# Fitting a two-helix minibinder to an HxlR-type domain

The chemical problem at this site is to cover a strip of leucine, alanine, valine and tryptophan side chains while accommodating the charges around it, with acids at one end and bases at the other. The target is an HTH hxlR-type domain-containing protein from Streptomycetaceae, and the binder has 67 residues.

Target sequence: MEVISGKWKVLVLWALRDQARRFGDLRRQVPGVSEKVLIQQLRELEADGIVLRETYDEAPLRVEYSLTEDGLALELALRPLGAWGRGRLPVQASDAS

Starting binder: SRRERARKLFEAAQEIFRDFVAELERALREGEDESEEELERAIDSLFNRYLERALRAFRRVKREEAA

Here is the predicted structure of the unmutated complex.
Amino acid sequence: MEVISGKWKVLVLWALRDQARRFGDLRRQVPGVSEKVLIQQLRELEADGIVLRETYDEAPLRVEYSLTEDGLALELALRPLGAWGRGRLPVQASDAS
Amino acid sequence: SRRERARKLFEAAQEIFRDFVAELERALREGEDESEEELERAIDSLFNRYLERALRAFRRVKREEAA
């Protein structure tokens, strides 16, 4: 029973706002999220065309997540709501600067 | 176009955020007798509902532009 919380999606959008990230990096930017929940959130965001998952043919295989153009527009449009939601969740691990 | 899609999304998001703030203010006013935990849960639920509205608007705008 996964309670799909929009607050996780808001943190993901924020973490991807300015750079692509591997899964581990992204998880560090969304403190408190479980691996299972983050995977599900990314799948939903990918299905909606908000997040792009890119696979680079390297050894080991490198997978990165980023915002599509539509995803970036969504993040910008929802920034007031997102900021409110981020204030209710654990502070992101990255420095606030 | 990309510009038109962004504008429509921005307009929908502004309306959605305004409605969210109005409902939040009502919940805080009417929930003065609730426990802090009950109020937080209600506010989280409200936030999730309005985010889902935004996602639906995003999907609709994207669908219309793809046509």
């Amino acid at each position: 029973m996964e309670v799909i919380s929009g607050k996780w999606k808001v943190l993901v959008l924020w973490a991807l706002r300015d750079q692509a990230r591997r899964f581990g990096d992204l998880r560090r930017q969304v403190p408190g999220v479980s691996e299972k929940v983050l995977i599900q959130q990314l799948r939903e965001l990918e299905a909606d065309g908000i997040v792009l998952r890119e696979t680079y043919d390297e050894a080991p295989l490198r997978v990165e997540y980023s915002l599509t153009e539509d995803g970036l527009a969504l993040e910008l449009a929802l920034r007031p709501l997102g900021a409110w939601g981020r204030g209710r969740l654990p502070v992101q691990a990255s420095d606030a600067s | 176009s990309r510009r038109e899609r962004a504008r429509k999304l921005f307009e929908a998001a502004q309306e959605i955020f305004r409605d969210f703030v109005a409902e939040l203010e009502r919940a805080l006013r009417e929930g003065e007798d609730e426990s802090e935990e009950e109020l937080e849960r209600a506010i989280d639920s409200l936030f999730n509902r309005y985010l889902e509205r935004a996602l639906r608007a995003f999907r609709r705008v994207k669908r219309e532009e793809a046509a």

Nothing here is measured in a lab: the structures and the effect of every substitution are computed. Each round modifies the best design so far, and only improvements are carried forward.

## The two ends of the hydrophobic strip

With V21F in place, the binder is predicted to underperform the starting design. V21, on helix 1, makes no steady contact with the target, and with phenylalanine there the complex cannot be modelled reliably. The ring may disturb the binder's own packing, but no contacts are available to confirm that.

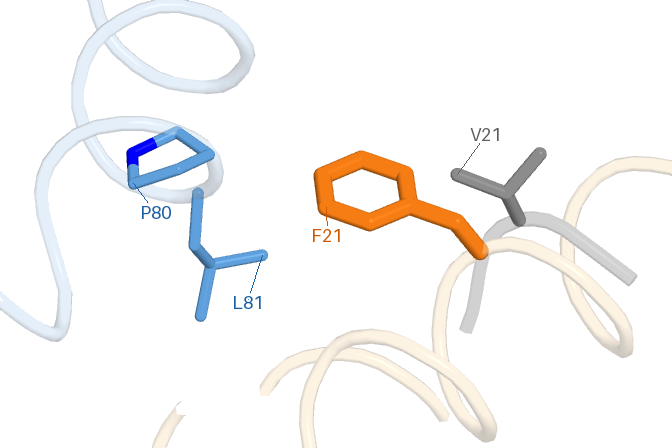
V21F near target P80 and L81, with the old side chain in gray, the new one in orange and target residues in blue. In every panel, a dashed line is a polar contact in that particular model; some don't hold up in repeat predictions, and the text doesn't count them.

Round 2 examines K62M, and predicted binding is enhanced. Near the end of helix 2, the lysine only grazes target D48, G49 and D70, forming no salt bridge. Methionine settles against target D70, while binder F10 gains target L76. A side chain that packs seems more useful here than an unpaired charge. K62M is kept.

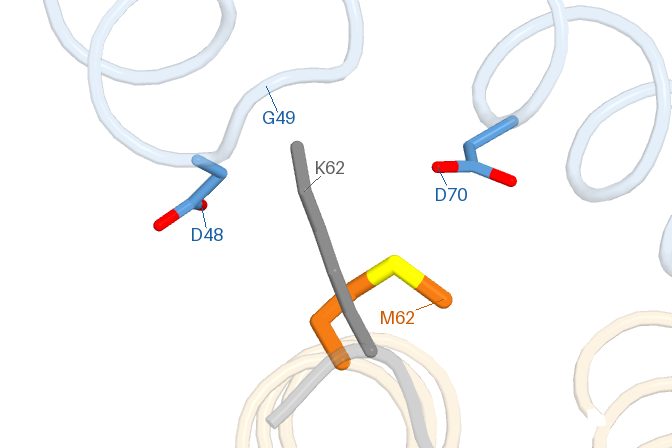
K62M beside target D48, G49 and D70.

D44R and F47M, placed together in the best design so far, shift modelled binding sharply downward. On helix 2, D44 forms a salt bridge with target R88, and F47 nestles among target K7, V10, L81, W84 and G85. The variant has no dependable docked position. Charge repulsion and loss of the ring are both plausible causes, and this round cannot separate them.

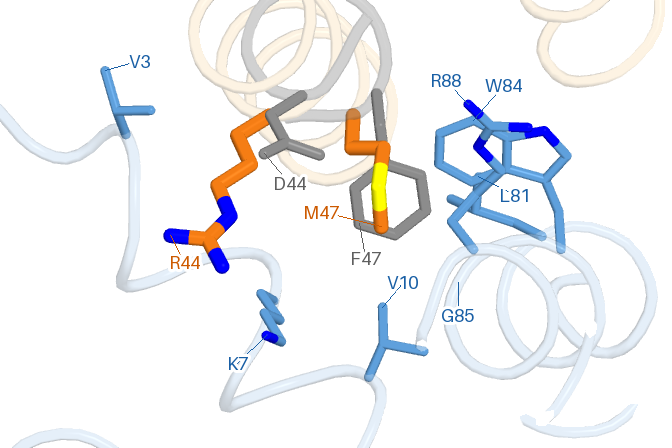
D44R and F47M with target K7, V10, L81, W84, G85 and R88.

## Along helix 2

If L51S is introduced, binding is expected to improve greatly. Serine touches target G6 and V10 just as leucine does, but its neighbours gain contacts: binder D44 and N48 now lie against target K7, and binder F47 reaches target L11. The smaller side chain probably lets the middle of helix 2 sit closer. L51S is kept.

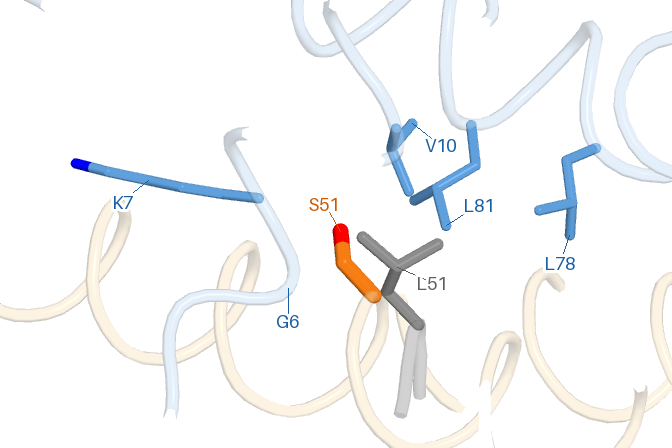
L51S with target G6, K7, V10, L78 and L81.

With N48D, the binder appears in the prediction to match the best design so far. Either side chain hydrogen-bonds to the backbone of target G6 and K7, which may explain the tie, while a packing contact moves from target I4 to S5. Binder R2 loses its salt bridge to target E69 at no evident net cost. N48 stays.

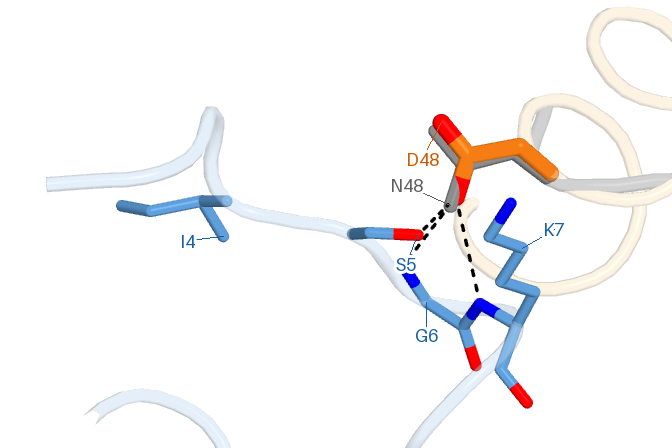
N48D beside target I4, S5, G6 and K7.

Round 6 tests F58I, which greatly diminishes computed binding. The phenylalanine spans target I50, D70 and L74, whereas isoleucine meets target L74, A77 and L78. Binder L55 and M62 gain contacts, but on helix 1, R2, L9 and F10 lose their packing against target E69, L74 and A77, respectively. The ring's reach may help seat both helices.

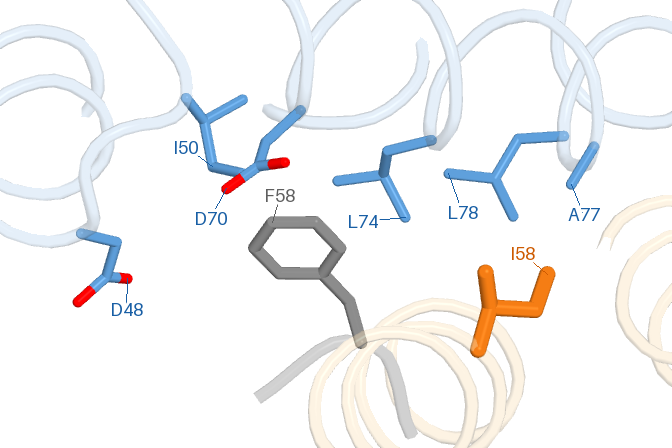
F58I among target I50, D70, L74, A77 and L78.

I43D, placed in the best design so far, leaves predicted binding about where it is. Aspartate preserves the isoleucine's contacts with target W84 and R88 and adds a salt bridge to that arginine. The cost of stripping water from the carboxylate may cancel the gain. The substitution is not kept.

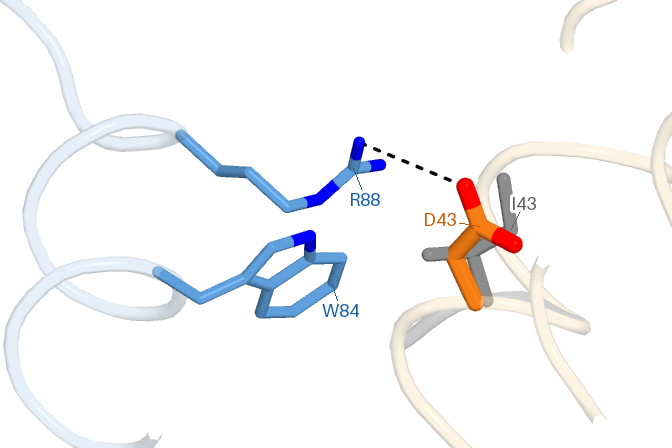
I43D next to target W84 and R88.

## Helix 1 and the polar rim

If L9V and E52F are introduced together, binding is expected to weaken greatly. On helix 1, L9 covers target A73 and L74, but valine reaches only L74, and binder F10 loses target L76. On helix 2, E52 hydrogen-bonds to the backbone of target G6, which phenylalanine merely brushes. Lost packing, the lost hydrogen bond or both could be responsible.

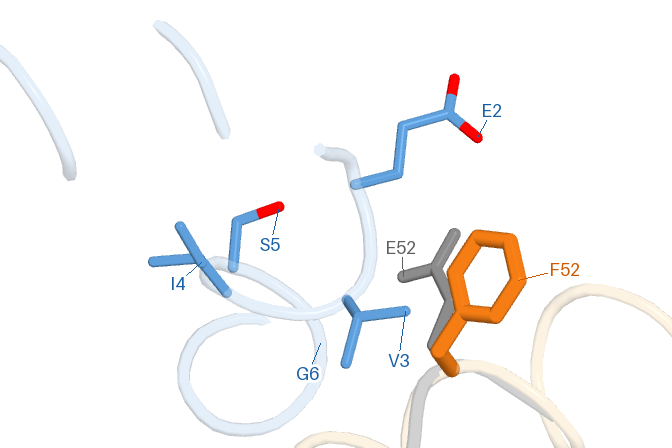
E52F alongside target E2, V3, I4, S5 and G6.

With F10Q and E52Q in place, the binder is predicted to roughly equal the best design so far, so neither is adopted. Q10 retains target A77 but gives up L76. Q52 loses the backbone hydrogen bond and only skims target I4, S5 and G6, while binder N48 gains a hydrogen bond to target S5. Neither original side chain looks essential, although compensation is possible.

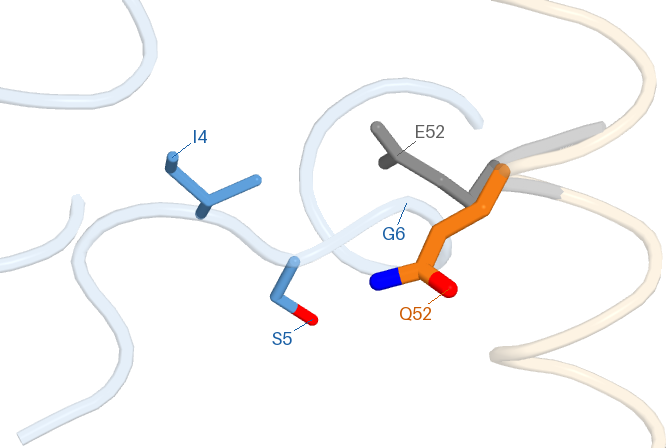
E52Q near target I4, S5 and G6.

Round 10 pairs F10L with F17V, and modelled binding falls steeply. F17, midway along helix 1, lies over target P80 and L81, while valine reaches only P80. Binder L10 holds target A77 without L76, and binder L9 loses target A73. Since position 10 accepts glutamine in the previous round, F17V is the likelier culprit, though it is not tested alone.

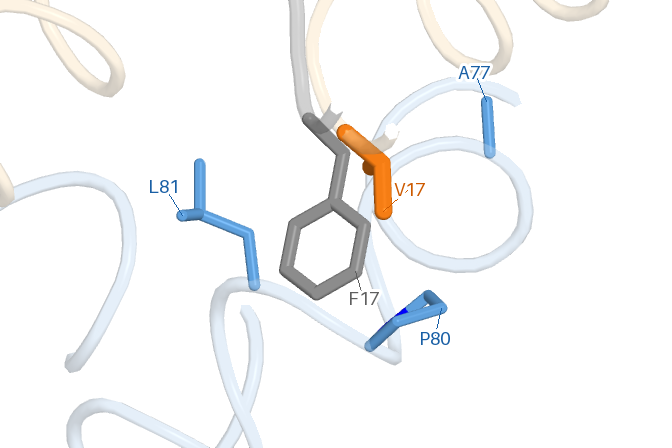
F17V with target A77, P80 and L81.

F10I, placed alone in the best design so far, shifts predicted binding unfavorably. Phenylalanine rests on target L76 and A77, but isoleucine hardly reaches A77, and binder L9 loses target L74. Given the glutamine result, the trouble may be isoleucine's beta-branched shape within the helix more than the missing ring.

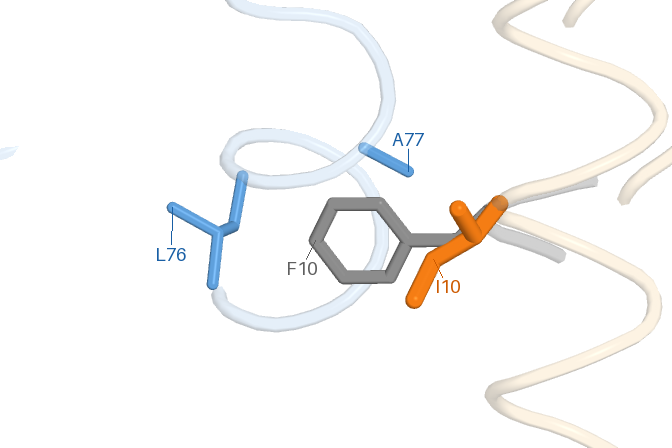
F10I beside target L76 and A77.

If R59Y is introduced, binding is expected to weaken. R59, late in helix 2, forms a salt bridge with target D48 despite the like charge of target K9 nearby. Tyrosine still touches that aspartate and hydrogen-bonds to it, while binder R2 loses its packing against target E69. A neutral hydrogen bond apparently does not replace the charge pair.

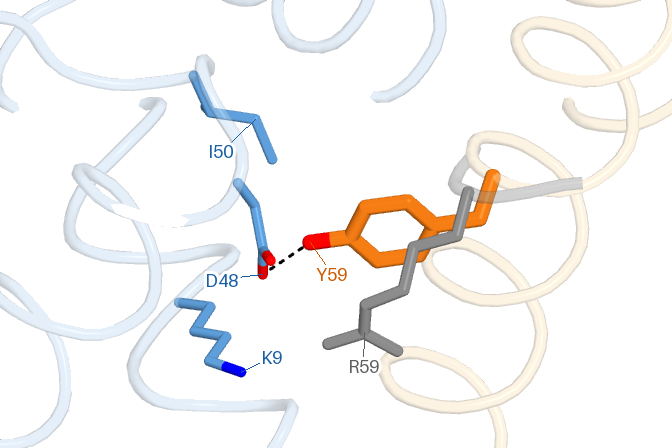
R59Y with target K9, D48 and I50.

## Across the hydrophobic face

With A13K in place, the binder is predicted to fall far short of the best design so far. This helix 1 alanine sits directly against target A77. Lysine extends to target P80 as well, but binder L9 loses target L74, and binder F10 loses target L76 and A77. A long side chain here probably wedges the helices of binder and target apart.

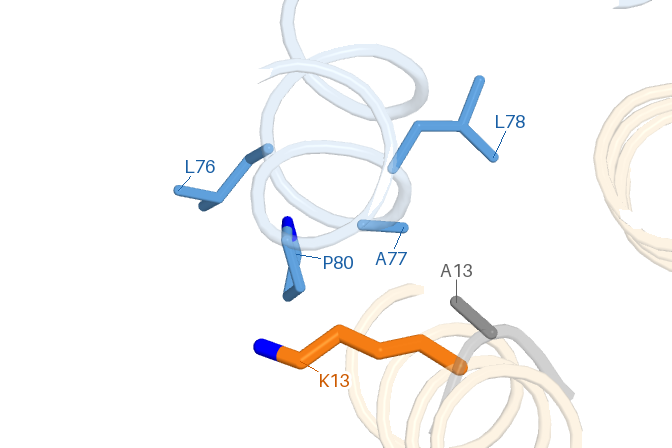
A13K facing target L76, A77, L78 and P80.

Round 14 examines L24A with F58W, and computed binding is diminished. Shortening L24, late in helix 1, removes its contact with target W84. Tryptophan at 58 keeps target I50 and L74 but loses D70, and binder R2, L9 and R59 each lose some packing. Either the gap or the larger ring could account for the decline.

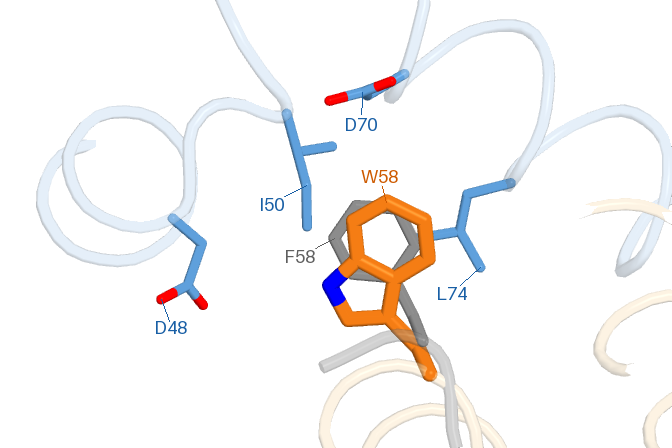
F58W among target D48, I50, D70 and L74.

A13G and I43L, added to the best design so far, shift predicted binding favorably. Both positions loosen their contacts: G13 only brushes target A77 and L78, and L43 only grazes target W84 and R88. Binder F10 also loses target L76 and A77. In exchange, binder E40 gains a backbone hydrogen bond with target R88, and binder N48 a hydrogen bond to target S5. The binder may be reseating itself, but neither substitution can be credited alone. Both are kept.

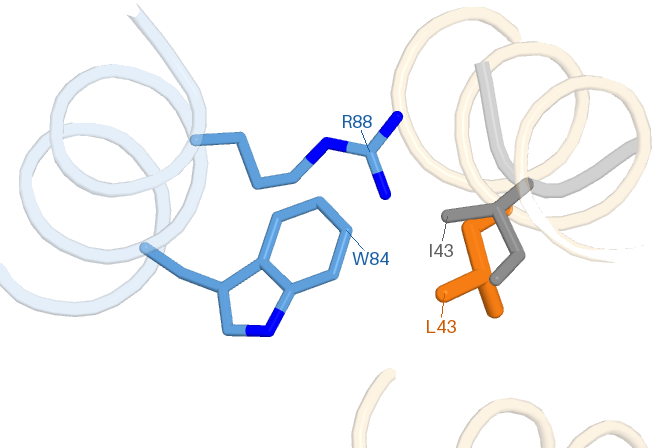
I43L next to target W84 and R88.

If F47L is introduced, binding is expected to weaken. At this helix 2 position, leucine keeps target K7, L81 and W84 but loses V10, L11 and G85. Hydrophobicity alone seems insufficient, and the pocket probably needs the breadth of the ring.

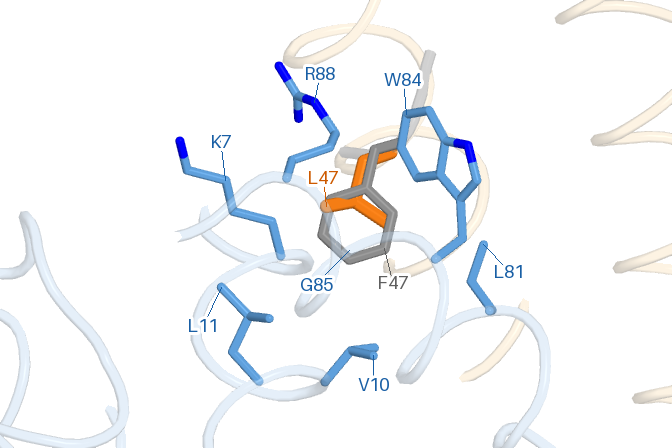
F47L surrounded by target K7, V10, L11, L81, W84 and G85.

## The whole interface

The best design overall carries A13G, I43L, L51S and K62M. It is predicted to bind far better than the starting design, and its interface is modelled with confidence.

Final binder: SRRERARKLFEAGQEIFRDFVAELERALREGEDESEEELERALDSLFNRYSERALRAFRRVMREEAA

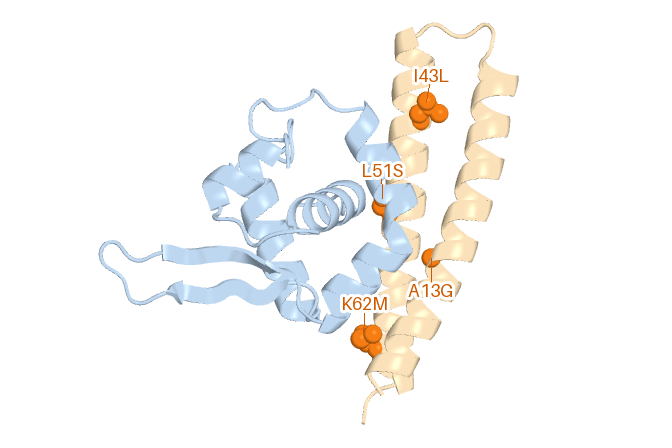
The final complex, with the target in pale blue, the binder in pale orange and side chains that differ from the start as orange spheres.

The predictions favor phenylalanine at binder position 47, in the pocket around target V10, L81 and W84, and at 58, over target I50, D70 and L74. Binder L9, F17 and L24 cover more of the hydrophobic strip and look worth keeping, though that evidence comes from paired substitutions. Where the chains approach closely, small residues are favored: serine at 51, and alanine or, together with L43, glycine at 13.

Around the rim, the predictions favor arginine at 59 for target D48, methionine over lysine at 62, and a hydrogen-bond acceptor at 48 for the backbone of target G6 and K7. An acid at 44 probably suits the region around target K7 and R88. They argue against bulky side chains at 13, 21 and 51, isoleucine at 10, and trading the rings at 47 or 58 for smaller aliphatic side chains.